How can a binder grip a surface that mixes acidic side chains, a small hydrophobic patch and exposed loop backbone? Charges need partners, nonpolar groups need cover, and backbone hydrogen bonds demand close geometry. The site lies on the manganese transport regulator from Bacillota, and the binder is a nanobody.

Target sequence: MKIYASGEDYLEAILMLQKKNGMVRSIDLARHMEVSKPSVSHAVKTLREGGFLTMDEDYCLHLTEVGREVAEKIYERHRFFTEQLVASGVDLETAEQEACRMEHAISEDSFQKLKEKVHGTD

Starting nanobody: QVQLQESGGGLVQPGGSLRLSCAASGRTLDSNFMSWFRQAPGKEREFVATALWYTGRAFYADSVQGRFTVSRDNAKNTVYLQMNSLKPEDTAVYYCAIIDLSVPRGLGFYWGQGTQVTVSS

The predicted pose of the binder on its target:
């Protein structure tokens, strides 16, 4: 089965690119995520309709407050899982790929409990 | 299958209040977004409010900030929209939606059938 980028993946990528470059356009997303421009165009359209993303007159993408909250949460999960996998002996490339799958599967309550277990001792 | 049923719409005078309900069946609310949208005649559907289960924070469109309050009752799989200080420009069909960010190529939307809110003297 071909793996397609989810709405959460797009929001996270926009956050990361904004932190790195300041301005984000659809072409930057297509390059970063290695997806086609038509796929990005469709995802951007639905994310705008959902209230997660806006596009300005220069075609730069901006996270709304809701979009940023989601993106920040997914980014936190990504970093957490990547770090735990690497600390457990998984190579970085594999850890990044597996973290990407894990970050969407976990509930917020479970994630917080897991995070507390890892960090709350000592 | 997910089914959404809005209720609580009606005719109200300017300055009045209404409480909308959206009951979801076949799915819990704990891992999906439930949001309120509205569509006035001749206009595009617009975002109104959401409550994020991730953090418990609520977000509102600027036009309703301070007047509308969203809340959730997870035991009943129901989201509420308390609308106070209603204005004629709030007149619209109000839709509840479940938004699934995990679907490929953007968002999945599951829409209710809508409930009419009319603010008129």
């Amino acid at each position: 089965m071909k793996i397609y980028a989810s709405g959460e993946d797009y929001l996270e990528a926009i956050l990361m690119l904004q932190k790195k470059n300041g301005m984000v356009r659809s072409i930057d997303l297509a390059r970063h995520m290695e997806v086609s421009k038509p796929s990005v165009s469709h995802a951007v359209k639905t994310l705008r309709e959902g209230g997660f993303l806006t596009m300005d007159e220069d075609y730069c993408l901006h996270l709304t407050e809701v979009g940023r909250e989601v993106a920040e949460k997914i980014y936190e999960r990504h970093r957490f899982f990547t770090e735990q996998l690497v600390a457990s002996g998984v190579d970085l490339e594999t850890a990044e790929q597996e973290a990407c799958r894990m970050e969407h599967a976990i509930s917020e309550d479970s994630f917080q409990k897991l995070k507390e277990k890892v960090h709350g001792t000592d | 299958q997910v089914q959404l049923q809005e209720s609580g719409g009606g005719l109200v005078q300017p300055g009045g209040s209404l409480r909308l309900s959206c009951a979801a069946s076949g799915r819990t609310l704990d891992s999906n977004f439930m949001s309120w949208f509205r569509q006035a005649p001749g206009k595009e559907r617009e975002f109104v409010a959401t409550a994020l289960w991730y953090t418990g924070r609520a977000f509102y469109a600027d036009s309703v900030q301070g007047r509308f309050t969203v809340s959730r009752d997870n035991a009943k799989n129901t989201v509420y929209l308390q609308m106070n200080s209603l204005k004629p420009e709030d007149t619209a069909v109000y839709y509840c939606a479940i938004i699934d960010l995990s679907v490929p190529r953007g968002l999945g939307f599951y829409w209710g059938q809508g409930t009419q809110v009319t603010v008129s003297s």

Residues are numbered sequentially along each chain, not by an antibody scheme. Every structure here is a model, and every effect on binding is computed from those models rather than measured. Each step mutates the best design so far, called the current lead, and is compared with it.

## Step 1: mid-CDR3

Q: In the binder's CDR3, Ser102 grazes target Ser6, and Val103 brushes target Ala5, Ser6 and Gly7. What do Ser102Phe and Val103Gln do together?

A: They are predicted to be harmful, so the starting design stays. No reliable bound arrangement emerges. Larger side chains may crowd the target's N-terminal loop, though neither mutation is tested alone.

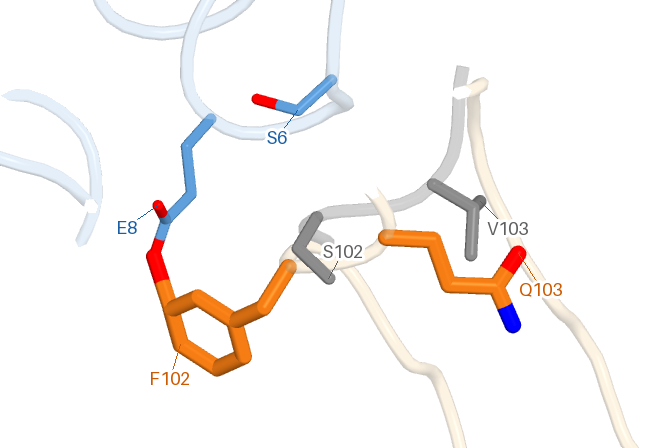
Ser102Phe and Val103Gln near target Ser6 and Glu8, with old side chains gray, new ones orange and target residues blue. Throughout, dashed lines are the polar contacts of just the one model drawn; the text counts only contacts that most of the models share.

## Step 2: two aliphatic residues

Q: Binder Leu52 in CDR2 rests against target Glu69, and Ile99 in CDR3 against target Phe52. How do Leu52Tyr and Ile99Asn fare?

A: This pair is predicted to be harmful and is dropped. The model cannot place the binder with confidence. A polar amide is plausibly a poor partner for the target's phenyl ring, but the tyrosine could also contribute.

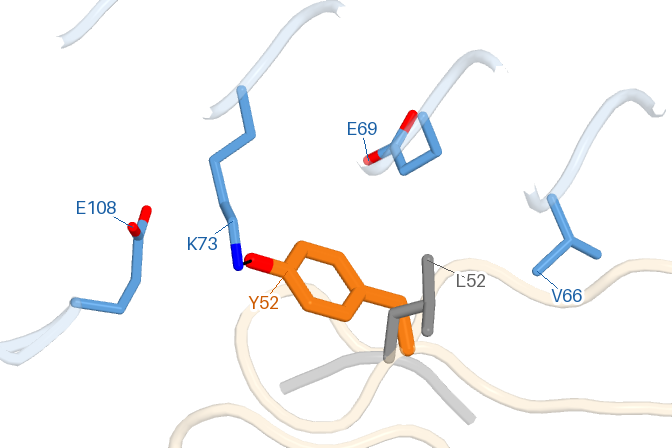
Leu52Tyr with target Val66, Glu69, Lys73 and Glu108.

## Step 3: branched side chains

Q: Binder Ser102 only skims target Ser6, while Phe109, late in CDR3, lies on target Gly50. What follows from Ser102Thr and Phe109Ile?

A: The change is predicted to be helpful and becomes the current lead. Thr102 lightly touches target Ser6 and Glu8, Ile109 has no persistent contact, and binder Phe33 in CDR1 now reaches target Phe52. The binder may settle better onto the hydrophobic patch, though the credit cannot be divided.

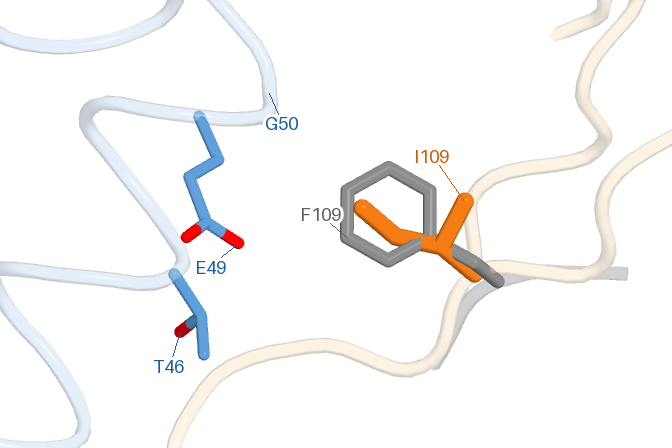
Phe109Ile beside target Thr46, Glu49 and Gly50.

## Step 4: swapping neighbors

Q: In the binder's CDR3, Pro104 leans on target Tyr4. Arg105 touches and hydrogen-bonds to that tyrosine, and pairs backbones with target Ala5. What about Pro104Arg with Arg105Pro?

A: The swap is predicted to be helpful, and both mutations are kept. Arg104 still meets Tyr4, while Pro105 nestles against target Ser6, Gly7, Tyr10, Ala43 and Thr46. The backbone bond to target Gly7 passes from binder Gly106 to Val103, while binder Leu101 loses target Leu11 and Leu107 loses Thr46. Moving the rigid proline probably reshapes the loop to suit this surface.

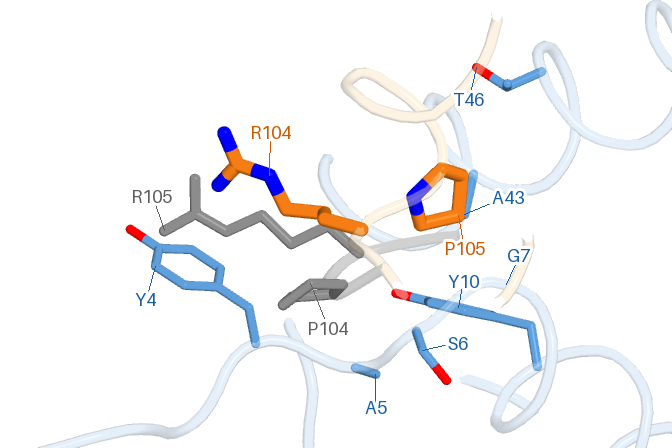
Arg105Pro and Pro104Arg among target Tyr4, Ala5, Ser6, Gly7, Tyr10, Ala43 and Thr46, with the old binder laid onto the new pose.

## Step 5: two hydroxyl groups

Q: Binder Arg104 contacts target Tyr4, and nearby Gly106 just reaches target His42 and Thr46. Do Arg104Tyr and Gly106Ser matter?

A: They are predicted to be harmless but bring no gain, so the current lead stands. Tyr104 touches target Tyr4 and His42, while Ser106 finds no lasting partner. Binder Val103 and Leu107 gain packing, but backbone bonds to target Gly7 and Glu8 disappear, as does Leu101's contact with target Val70. These changes may cancel.

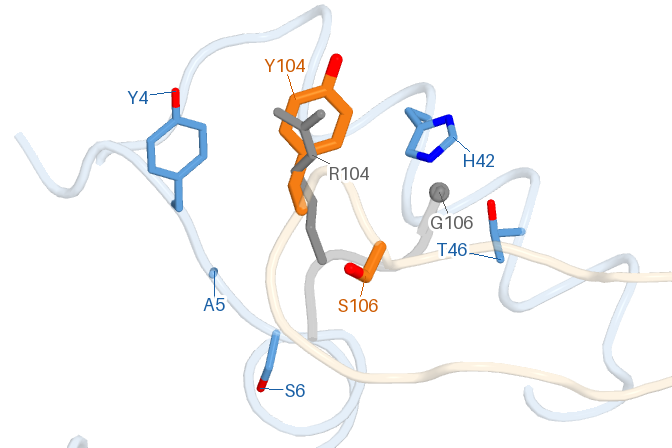
Arg104Tyr and Gly106Ser with target Tyr4, Ala5, Ser6, His42 and Thr46.

## Step 6: a ring in CDR2

Q: Binder Leu52 sits against target Glu69. What does Leu52Phe do?

A: It is predicted to be harmless, with no advantage, and leucine stays. The ring keeps Glu69 and adds target Val70. There is evidently room for an aromatic here, which shifts suspicion in step 2 toward Ile99Asn without clearing tyrosine's hydroxyl.

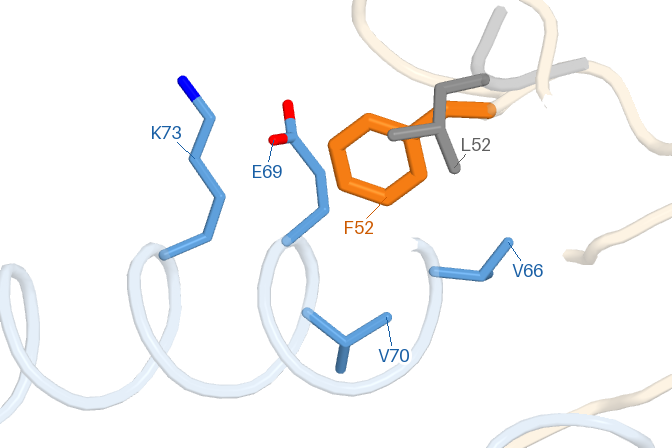
Leu52Phe near target Val66, Glu69, Val70 and Lys73.

## Step 7: CDR1

Q: Binder Phe33 covers target Phe52 and Val70. How does Phe33Leu compare?

A: This mutation is predicted to be harmless, leaving the current lead in place. Leu33 holds Phe52 but gives up Val70. Nonpolar cover for the target's ring may matter more than aromaticity.

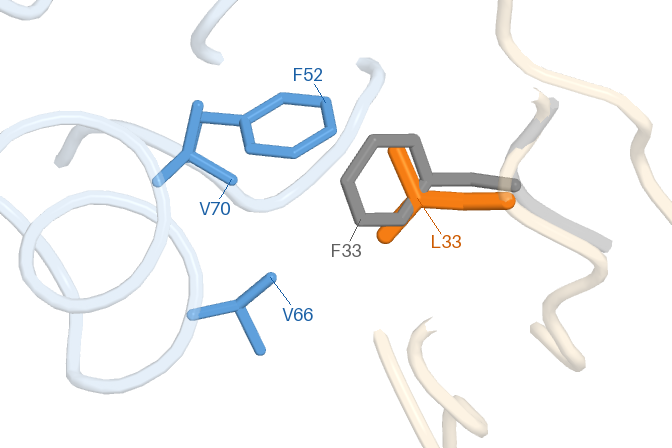
Phe33Leu facing target Phe52, Val66 and Val70.

## Step 8: position 107

Q: Leu107 in the binder's CDR3 has no steady partner in the current lead. What comes of Leu107Gly?

A: Removing the side chain is predicted to be helpful, and the mutation is carried forward. Gly107 only brushes target Ser6, Gly7 and Thr46. However, binder Arg104 gains a hydrogen bond to the Tyr4 backbone and contacts with target Ala5 and Ser6. Binder Val103 loses its bond to Gly7, and Pro105 leaves Ser6 and Gly7. Glycine's small size and flexibility probably let the loop reseat.

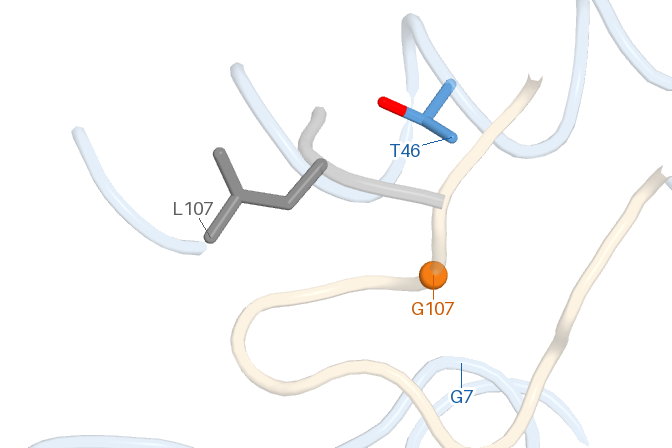
Leu107Gly by target Gly7 and Thr46, with the old binder laid onto the new pose.

## Step 9: a ring and a charge

Q: Binder Tyr54 in CDR2 lies against target Lys73 and Glu108, while Thr102 grazes target Ser6 and Glu8. What is the effect of Tyr54Phe and Thr102Lys?

A: Together they are predicted to be harmless, and neither is adopted. Phe54 keeps both contacts and adds target Val70. Lys102 forms a salt bridge with Glu8 and bonds to the backbone of target His104, but approaches target Arg77. Repulsion between those positive charges may offset the gains.

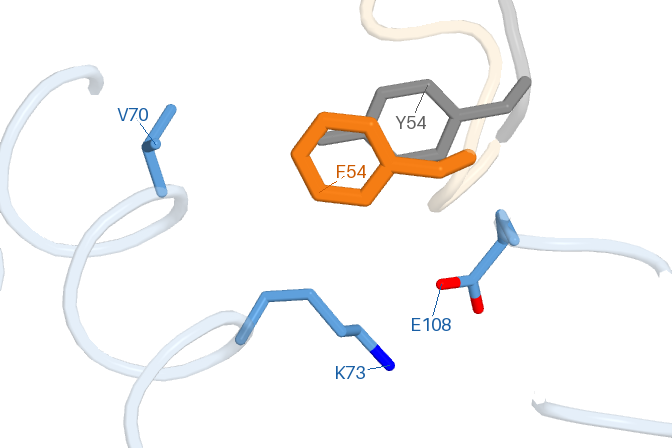
Tyr54Phe with target Val70, Lys73 and Glu108.

## Step 10: two tryptophans

Q: Binder Arg104 now bonds to the target's Tyr4 backbone, touches Ala5 and Ser6, and forms a salt bridge with Asp9. Binder Gly106 pairs backbones with Ala5. How do Arg104Trp and Gly106Trp perform?

A: The prediction is that they are harmful, and both are discarded. Trp104 spreads over target Ile3 through Ser6, and Trp106 meets Ser6, Gly7, Ala43, Thr46 and Leu47. Yet the salt bridge and both hydrogen bonds vanish, and binder Pro105 loses a contact with Tyr4. Added bulk apparently cannot replace these polar links.

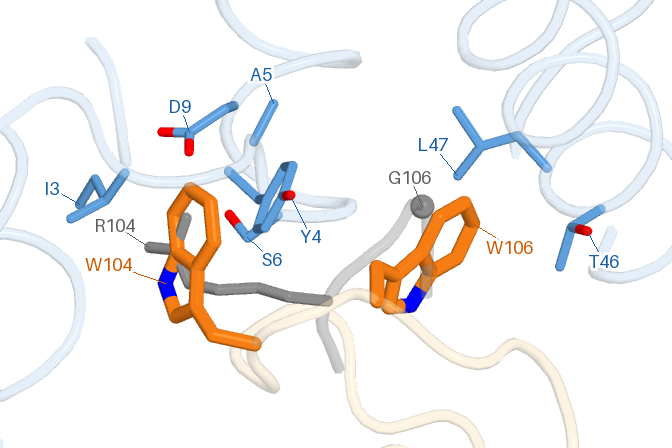
Arg104Trp and Gly106Trp among target Ile3, Tyr4, Ala5, Ser6, Asp9, Thr46 and Leu47.

## Step 11: CDR2 charges

Q: Binder Tyr54 contacts target Lys73 and Glu108, and Arg57 makes a salt bridge with target Glu69. What happens with Tyr54Asp and Arg57Tyr?

A: They are predicted to be harmful, so the current lead remains. The binder docks differently. Asp54 bonds to target His104 but lies near the like-charged Glu8, while Tyr57 touches target Lys73 and Glu108 and bonds to Arg77 and Glu108. Losing the salt bridge while adding negative charge probably suits this acidic surface poorly.

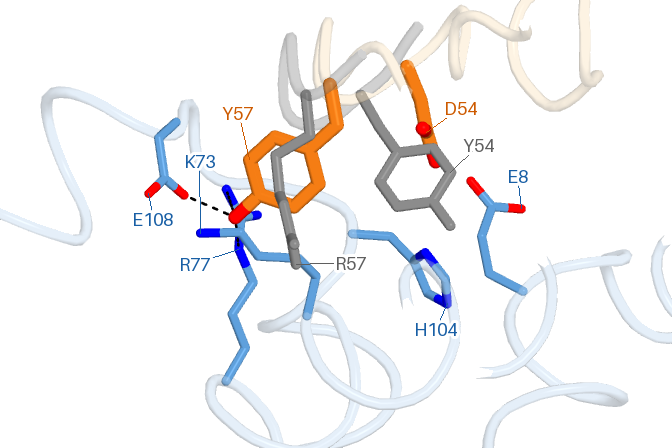
Arg57Tyr and Tyr54Asp with target Glu8, Lys73, Arg77, His104 and Glu108, the old binder being laid onto the new pose.

## Step 12: position 58

Q: Ala58 in the binder's CDR2 makes no consistent target contact. Does Ala58Thr change anything?

A: It is predicted to be harmless and is not retained. Threonine finds no partner either, which likely explains the indifference.

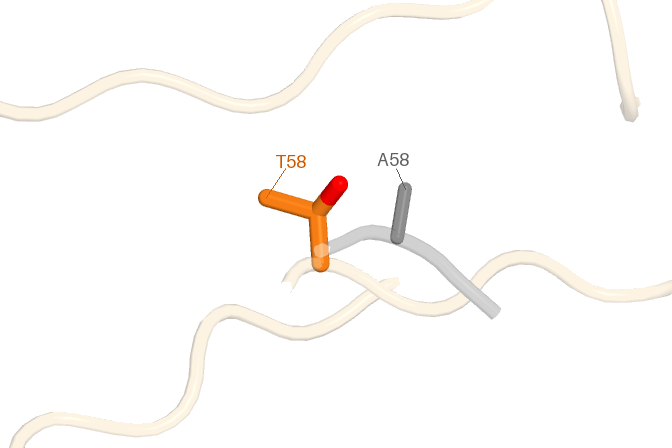
Ala58Thr, with no target residue close enough to draw.

## Step 13: one smaller, one larger

Q: Binder Ile99 touches target Gly50 and Phe52, and Gly106 bonds to the backbone of target Ala5. What do Ile99Val and Gly106Ser bring?

A: The combination is predicted to be harmful and is set aside. Val99 retains only Phe52. Ser106 keeps the backbone bond and adds target Ala43, while binder Arg104 loses Ala5. Gly106Ser was tolerated in step 5, so the shorter valine is a suspect, although the loop has changed since then.

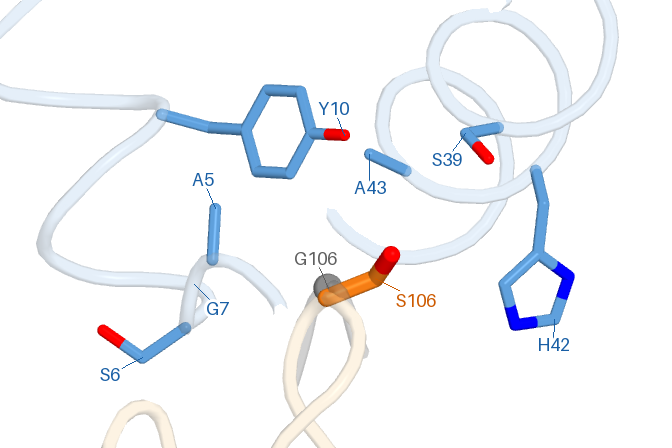
Gly106Ser near target Ala5, Ser6, Gly7, Tyr10, Ser39, His42 and Ala43.

## Step 14: an amide in CDR2

Q: Binder Thr55 makes only glancing contact with target Glu69 in the current lead. How does Thr55Asn fare?

A: It is predicted to be helpful and joins the current lead. Asn55 itself hardly touches Glu69, but binder Tyr54 now hydrogen-bonds to that glutamate, and framework Phe37 gains target Glu49. The effect seems indirect, perhaps because asparagine suits the CDR2 turn.

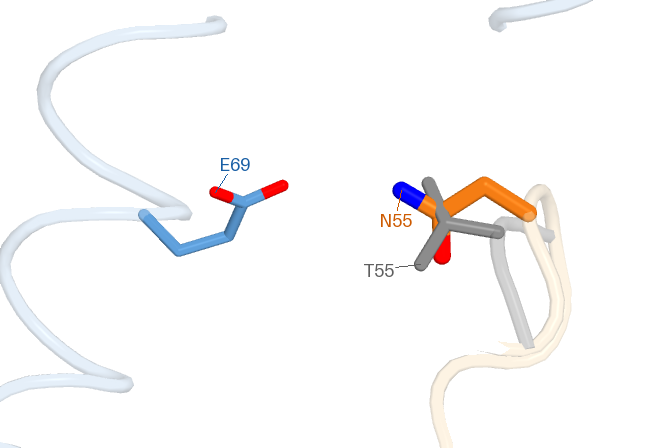
Thr55Asn beside target Glu69.

## Step 15: position 103

Q: Binder Val103 skims target Ala5, Ser6 and Gly7. What does Val103Ala do?

A: Trimming it is predicted to be harmless, and the current lead is unchanged. Alanine keeps the same faint contacts, and binder Arg104 adds target Ile3. Valine's branches seem to contribute little.

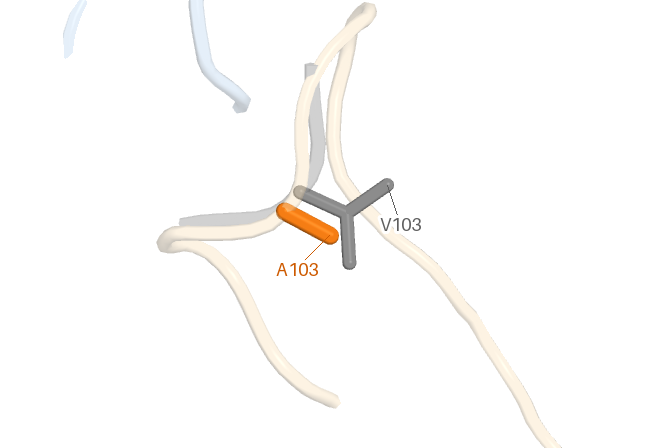
Val103Ala, with no target residue near enough to be shown.

## Step 16: two polar replacements

Q: Binder Leu101 in CDR3 bonds backbone to backbone with target Gly7 and Glu8, and fits against those residues, Phe52 and Val70. Val103 brushes target Ala5 through Gly7. What follows from Leu101Asn and Val103Ser?

A: They are predicted to be severely harmful and are rejected. No dependable complex is modelled. Since position 103 tolerates alanine, putting a polar amide into leucine's hydrophobic seat is the likelier cause, though it is not isolated.

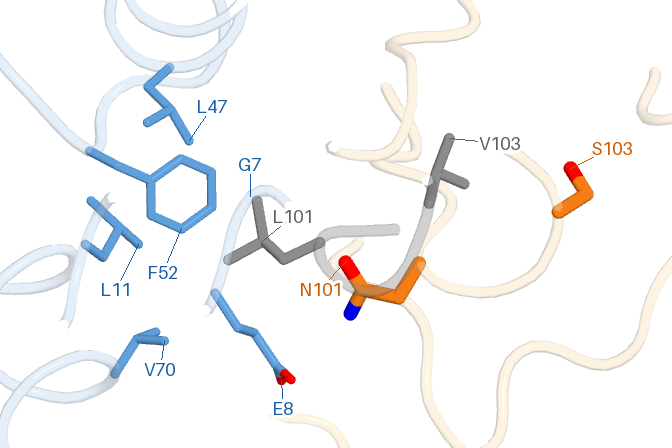
Leu101Asn and Val103Ser with target Gly7, Glu8, Leu11, Leu47, Phe52 and Val70, the variant being laid onto the earlier design's pose.

## What this target asks for

The best design comes from step 14 and carries Thr55Asn, Ser102Thr, Pro104Arg, Arg105Pro, Leu107Gly and Phe109Ile. It is predicted to bind far better than the start, with a confidently modelled interface.

Final nanobody: QVQLQESGGGLVQPGGSLRLSCAASGRTLDSNFMSWFRQAPGKEREFVATALWYNGRAFYADSVQGRFTVSRDNAKNTVYLQMNSLKPEDTAVYYCAIIDLTVRPGGGIYWGQGTQVTVSS

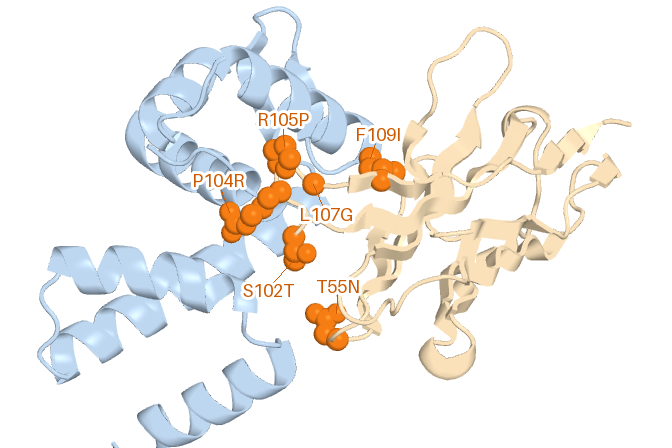
The final complex, with the target pale blue, the binder pale orange and side chains that differ from the start as orange spheres.

The predictions favor hydrophobic cover for target Phe52 and Val70, supplied by binder Leu101, Ile99 and Phe33, with leucine also acceptable at 33. Alongside, binder Phe37 and Ile109 cover the target's Thr46, Glu49 and Gly50.

They also favor a CDR3 that follows the target's N-terminal backbone, bonding through binder Leu101, Arg104 and Gly106, with proline at 105 and glycine at 107. Binder Arg104 and Arg57 offer positive charges to target Asp9 and Glu69. Around Glu69, CDR2 does well with nonpolar side chains at 52 and 59, a ring at 54 and asparagine at 55.

The changes to avoid, all judged from paired mutations, are polar residues at binder 99 or 101, shortening Ile99, enlarging 102 and 103 together, tryptophans at 104 and 106, and an acid at 54 combined with the loss of Arg57.